A phenylalanine in a loop, flanked by helices rich in arginine, marks the site on mouse TLD domain-containing protein 2 (Tldc2) where this nanobody is modelled to bind. Every structure and every verdict on binding here comes from computation, and none has been measured.

The target: MEDTLSGEEGEEEEEEEPAPAPAPQDPVEPQLTEASQVLGASEIKQLSLHLPPRVTGHPWSLVFCTSRDGFSLRRLYRQMEGHSGPVLLLLRDQDGQMFGAFSSSAIRLSKGFYGTGETFLFSFSPQLKVFKWTGHNSFFVKGDLDSLMMGSGSGQFGLWLDGDLYHGGSYPCATFNNEVLARREQFCIKELEAWVLS

The starting nanobody: EVQLLESGGGEVQPGGSLRLSCAASGFTFSYYEIHWYRQAPGKQREWVSTIYSGGSTIYAESVKGRFTISRDNAKNTLYLQMSSLRAEDTAVYYCAVDEMDSSEKWHNYWGQGTLVTVKP

Folding the sequences together gives this model.
């Protein structure tokens, strides 16, 4: 049964009316353990449609946010210990742009790139764009002590975050054939959140 | 082994100033970013400020312009200069570090805290 929710919006609202049902049930709609400071409900719903089926029905659990936990990549790695499931990174920069990444596995220190082709980058400008794996390389995630990189090729990163989790960059890369995720290649983070989806 | 000891807390009138210190030992202080956090009565602990190993700083919005974090690597000491204090700054203040051991495992260390009270 392939029916899109957007296709039904034009009809209606005129009803015959038995007592109202409980709020509409969308089995793919995520349950967040707390409110996001980066994305609103509409953005969360749109993004959830692009997540792999294996996370469907699992709540999103906030394991790190910069305003609560501090602007520190090392703190993010610490909070990731004990988690193995997929991670959603949500960013809002100082210009108000919303973007981020889905990682197939937890964010961690690594000697090289890791992850799978389920990994993707995304941006809202203001429409959601999802940049999926191109198949050209396997440079999904690399965690250094003082930087985090997602997507690579020719010395550029699809998403690059400094150890301070305040400075970052985004360039087109071969892994995702992405656009620059923010308004400009270099950005300053207002809020970063890491959510575990398992 | 790793120890952090805060001091300098006390009672102050609104608009007043205090300087907190955090004496650190048991790790190579200059290699690590160091943080201040605070916890008001009945509230969740919250981040206040960070100073990075290179000396750059960042602040929570609630304290920006009023608080200044600094470090003295020769003395292994972290500081927080607080000015224009308000009643809502009343909290126990903690310094904290995430230290990575030789096995590349993170350890989170906190001091015992120092109480700052801003009288209403």
């Amino acid at each position: 049964m392939e029916d899109t929710l957007s296709g039904e919006e034009g009809e209606e609202e005129e009803e015959e009316e038995p007592a109202p049902a409980p709020a509409p049930q969308d089995p793919v709609e995520p349950q967040l353990t707390e409110a996001s400071q980066v994305l609103g409900a509409s953005e969360i719903k749109q993004l959830s449609l692009h997540l792999p089926p294996r996370v469907t029905g699992h709540p999103w659990s906030l394991v790190f946010c910069t305003s609560r936990d501090g602007f520190s990549l090392r703190r993010l790695y610490r909070q990731m210990e004990g988690h193995s499931g997929p991670v959603l990174l949500l960013l809002r920069d100082q210009d108000g742009q919303m973007f981020g990444a889905f990682s197939s596995s937890a964010i961690r220190l690594s000697k090289g790139f890791y992850g799978t082709g389920e990994t993707f980058l995304f941006s809202f400008s203001p429409q959601l764009k999802v940049f999926k794996w191109t198949g050209h390389n396997s440079f999904f995630v690399k965690g250094d002590l003082d930087s985090l990189m997602m997507g690579s090729g020719s010395g550029q990163f699809g998403l690059w975050l400094d150890g301070d989790l305040y400075h970052g960059g985004s360039y087109p890369c071969a892994t995702f054939n992405n656009e620059v995720l923010a308004r400009r290649e270099q950005f300053c983070i207002k809020e970063l959140e890491a959510w575990v989806l398992s | 082994e790793v120890q952090l000891l805060e001091s300098g807390g006390g009672e102050v009138q609104p608009g007043g100033s205090l300087r907190l210190s955090c004496a650190a030992s048991g790790f190579t202080f200059s290699y690590y970013e160091i943080h201040w956090y605070r916890q008001a009565p009945g509230k969740q602990r919250e981040w206040v400020s960070t100073i990075y190993s290179g000396g750059s700083t960042i602040y929570a919005e609630s304290v920006k312009g009023r608080f200044t974090i600094s470090r003295d690597n020769a003395k292994n000491t972290l500081y927080l200069q607080m000015s224009s204090l308000r009643a809502e700054d009343t909290a126990v203040y903690y310094c904290a570090v995430d230290e990575m051991d030789s096995s590349e495992k993170w350890h989170n260390y906190w001091g015992q805290g120092t109480l700052v009270t801003v009288k209403p």

Each design is compared with its parent, the best design so far, and its mutations are carried forward only if it takes the parent's place.

The first design makes I58V in CDR2, where the isoleucine rests against the target's F71 and Y166. Carrying I58V, the modelled complex appears less stable than the parent's, and no reliable pose emerges. Valine, shorter by one carbon, probably covers the two rings less well.

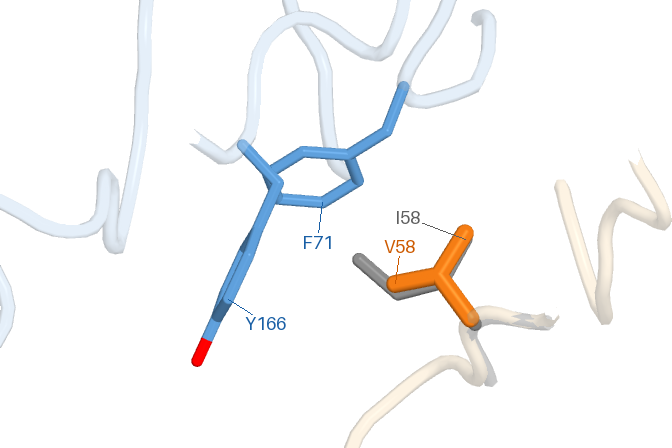
I58V beside target F71 and Y166, with the old side chain gray, the new one orange and the target's residues blue. The close-ups each come from a single predicted structure, whose polar contacts are dashed; the text goes by what most predictions agree on, which may be fewer bonds.

I58F replaces the same isoleucine, facing the same two rings, with an aromatic residue. The variant is predicted to bind far less strongly than the parent. Its placement is uncertain, but a rigid ring may be too bulky for the space.

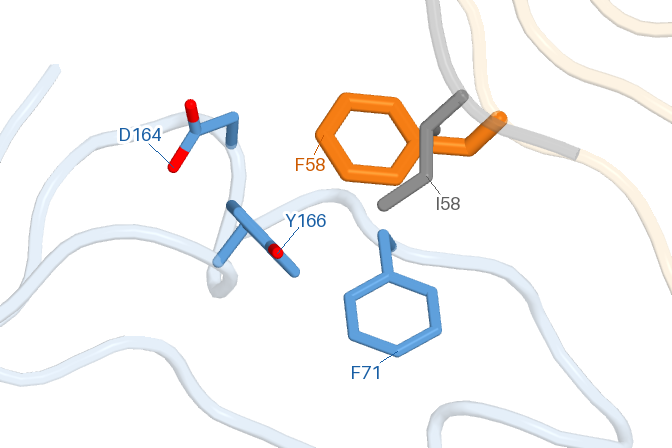
I58F with target F71, D164 and Y166.

I58L exchanges that isoleucine for its isomer. The mutation yields a far tighter predicted binder, which becomes the parent. Leucine still lies against target F71 and Y166, while binder Y52 loses a hydrogen bond to the backbone of target D164, and binder W106 loses its packing against target E81. The contacts alone do not explain the gain; moving the branch away from the backbone may let the side chain fit the rings more comfortably.

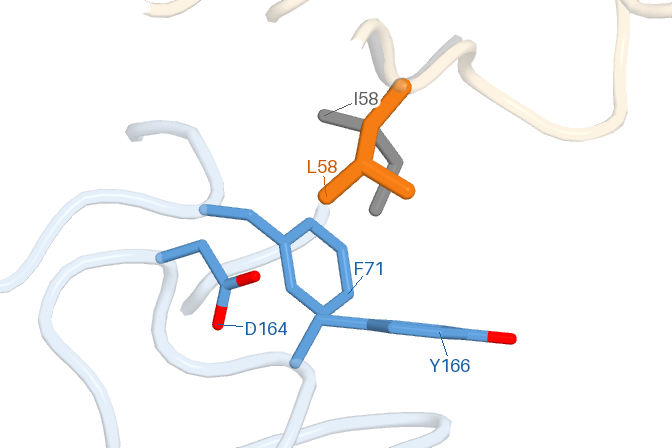
I58L with target F71, D164 and Y166.

H35Y+D98E alters a CDR1 histidine that grazes target S72 and R75, and a CDR3 aspartate that forms a salt bridge with that arginine. With both mutations, the computed complex appears far less stable than the parent's. No dependable pose is found. Either larger side chain could crowd R75, but their effects cannot be separated.

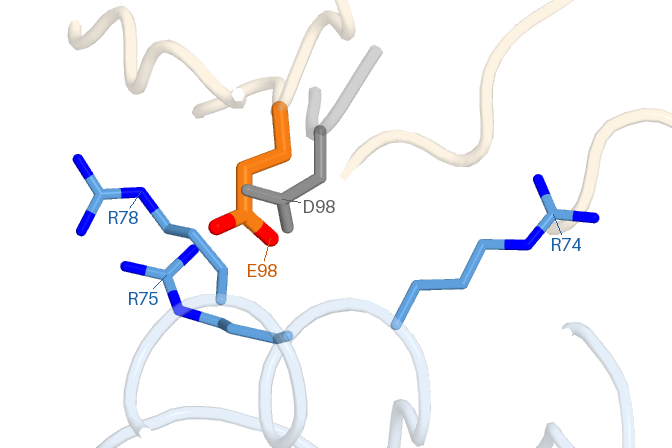
D98E with target R74, R75 and R78.

Y32W+E33A+W106M spans two loops. In CDR1, Y32 brushes target R74, and E33 hydrogen-bonds to target S72. In CDR3, W106 lies against target R74, R78 and L145, and its backbone bonds to target E81. In the prediction, this variant seems to bind far less strongly than the parent, with no settled pose. Loss of the hydrogen bond or of the aromatic surface could be responsible, as could the added bulk at position 32.

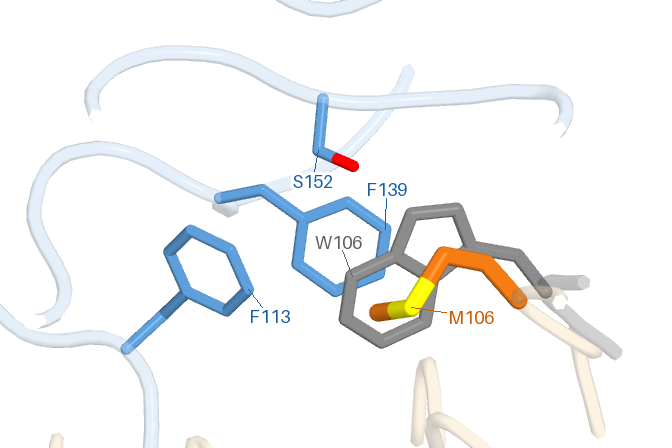
W106M with target F113, F139 and S152, the parent superimposed on the new pose.

W106N+N108D changes the same tryptophan together with a CDR3 asparagine that leans on target R78. The pair yields a looser predicted binder than the parent. The nanobody sits differently, and neither new residue keeps a steady hold on the target. A small amide probably cannot replace a broad ring, though the aspartate may share the blame.

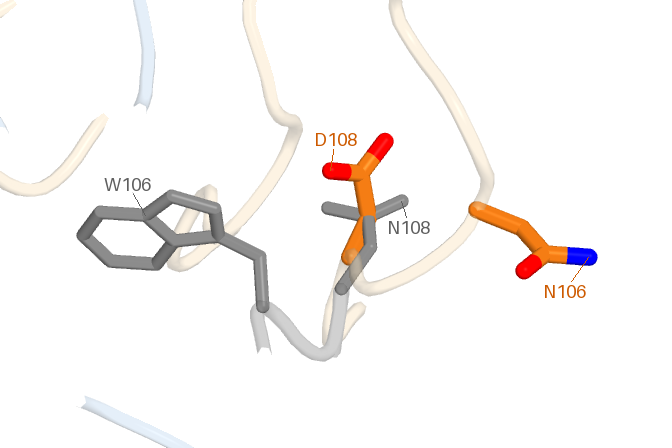
W106N+N108D, with the parent superimposed on the new pose.

E104G+W106F+H107W again changes the tryptophan, along with CDR3 neighbors that only skim the target, E104 at L109 and H107 at R78. Carrying all three, the modelled complex appears slightly more stable, and this design becomes the parent. Binder F106 nestles against target R74, Y77, R78 and L145, and its backbone bonds to R78; the other two new residues remain marginal. A phenyl ring plausibly suits this patch of hydrophobic groups and arginine stems, but no single mutation can claim the small gain.

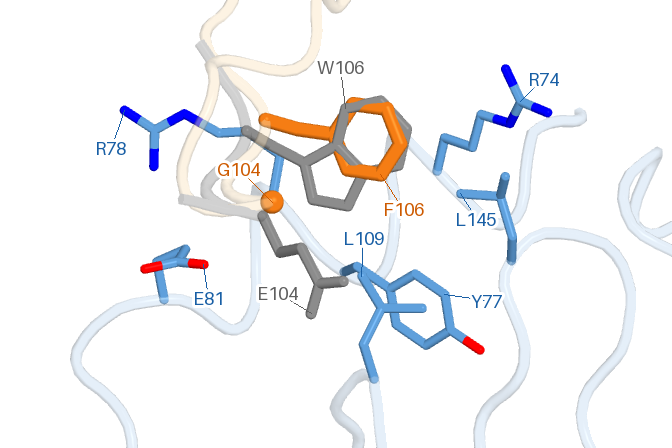
W106F and E104G with target R74, Y77, R78, E81, L109 and L145.

F106Y adds a hydroxyl to the ring occupying that patch. The variant is expected to bind less strongly than the parent. The pose shifts: the tyrosine hydrogen-bonds to target R75 and stays against R78, but leaves R74, Y77 and L145. Among other changes, binder E33 loses its bond to target S72. The hydroxyl seems to need a polar partner, drawing the ring out of position.

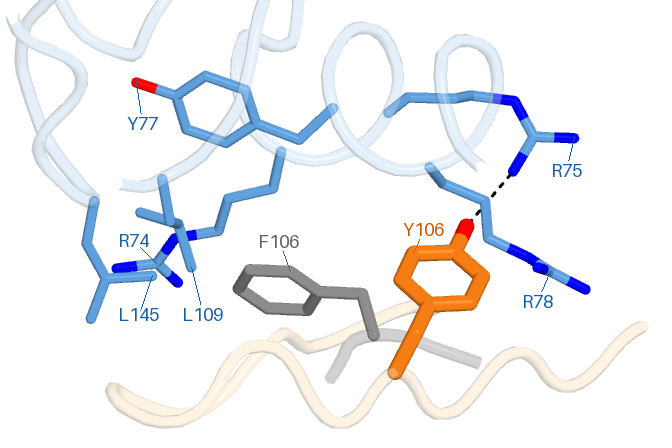
F106Y with target R74, R75, Y77, R78 and L145.

E33Q+F106W neutralizes the glutamate bonded to target S72 and returns tryptophan to the patch around target L145. Together they yield a far looser predicted binder than the parent, with no trustworthy pose. Since earlier parents accommodate tryptophan, suspicion falls on the lost charge, although E33Q is not tested alone.

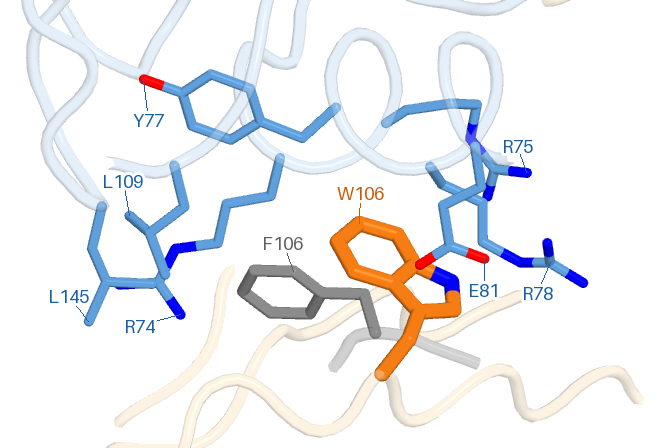
F106W with target R74, Y77, R78, E81 and L145.

D98S+F106W+W107H shortens the aspartate lying against target R75, enlarges the ring beside target L145 and replaces the tryptophan grazing target R78. With these mutations, the computed complex appears far less stable than the parent's, and its geometry is unresolved. Two of them restore earlier residues, so removing an acid beside the arginines is the likeliest cause, though unproven.

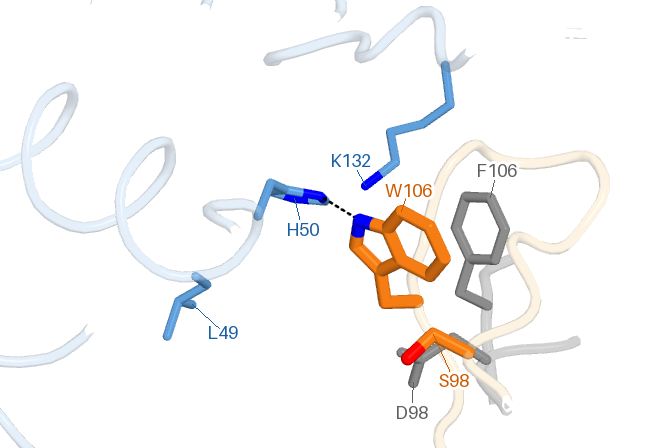
F106W and D98S with target L49, H50 and K132, the parent superimposed on the new pose.

N108S trims an asparagine that, in the current parent, hydrogen-bonds to target R75. The variant is predicted to bind far more strongly and becomes the parent. Serine makes only glancing contact with target R75 and R78, while the binder's framework residue W47 gains a backbone-to-backbone hydrogen bond with target S67. A small, neutral side chain may leave the arginines room and let the framework settle.

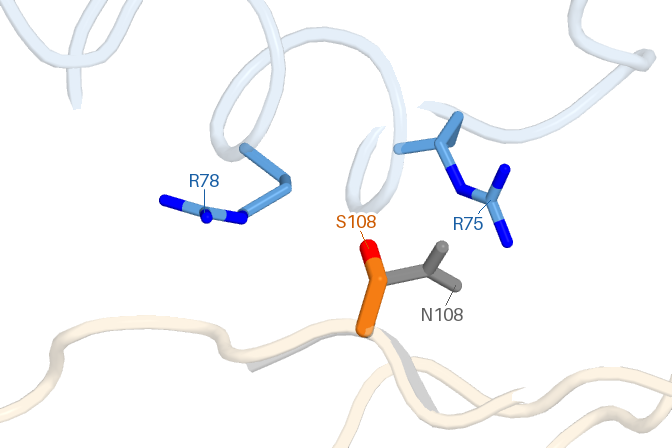
N108S with target R75 and R78.

E33D keeps the charge but shortens the side chain that reaches target S72. It yields a looser predicted binder than the parent. Aspartate finds no lasting contact, and binder W110 parts from target R75, although binder Y52 and F106 gain hydrogen bonds to target D164 and E81, respectively. Charge without reach is apparently insufficient.

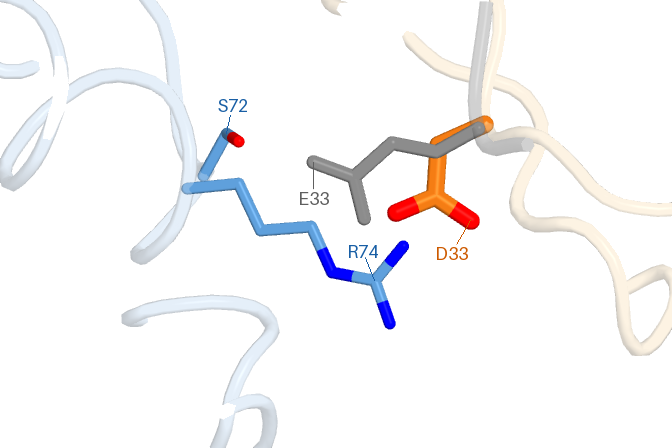
E33D with target S72 and R74.

E33H offers target S72 an imidazole in place of that carboxylate. Carrying E33H, the modelled complex appears far less stable than the parent's and has no convincing pose. Histidine, mostly neutral and differently shaped, probably supplies neither the charge nor the geometry of glutamate.

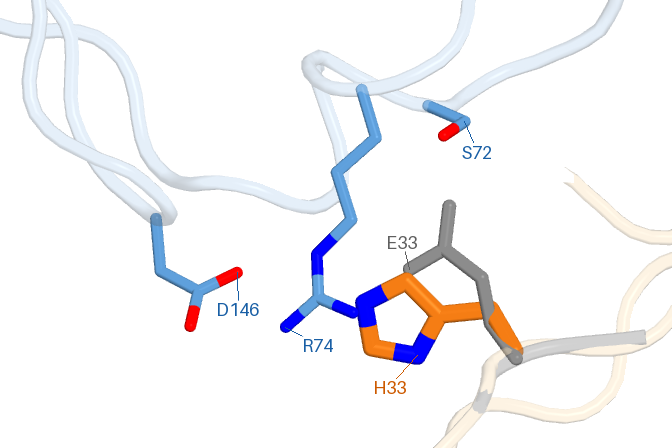
E33H with target S72, R74 and D146.

F106D puts an acid where the ring meets target R74, Y77, R78 and L145. By computation, the variant seems to bind far less strongly than the parent. The aspartate merely brushes R78. Binder E99 gains a salt bridge to target R74, but binder W47 loses its bond to target S67, and binder D98 and K105 lose their packing. Despite its arginines, the patch appears to need nonpolar surface more than a countercharge.

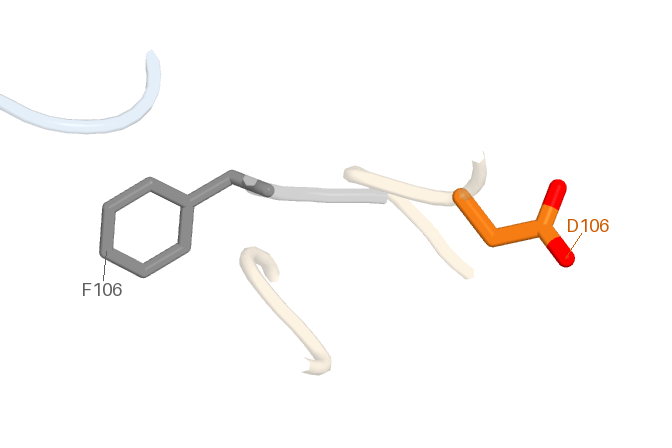
F106D, with the parent superimposed on the new pose.

The best design overall is I58L+E104G+W106F+H107W+N108S, which has a confidently modelled interface and is predicted to bind far more strongly than the start.

Its sequence: EVQLLESGGGEVQPGGSLRLSCAASGFTFSYYEIHWYRQAPGKQREWVSTIYSGGSTLYAESVKGRFTISRDNAKNTLYLQMSSLRAEDTAVYYCAVDEMDSSGKFWSYWGQGTLVTVKP

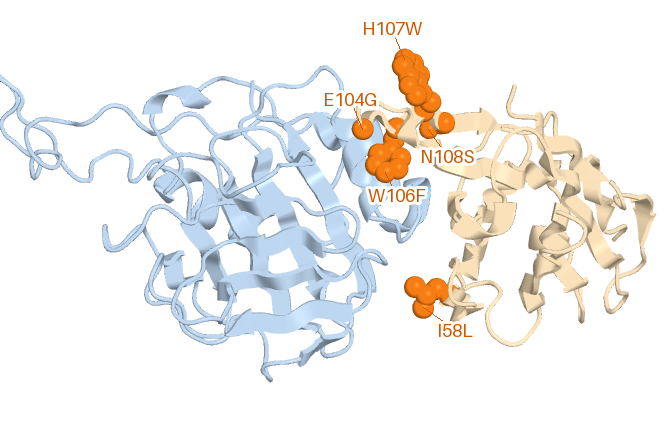
The whole final complex, with the target pale blue, the binder pale orange and the side chains that differ from the start as orange spheres.

The predictions favor two hydrophobic anchors on the binder: leucine at 58 against target F71 and Y166, and phenylalanine at 106 against target R74, Y77, R78 and L145, where tryptophan is also tolerated. They favor glutamate at 33 to reach target S72, a small serine at 108 and, on evidence from combined mutations only, aspartate at 98 to pair with target R75. Around these, binder Y37, W47 and Y52 hydrogen-bond to the target's backbone between S67 and F71. They disfavor valine or phenylalanine at 58, a shorter or uncharged residue at 33, and a ring hydroxyl or small polar side chain at 106.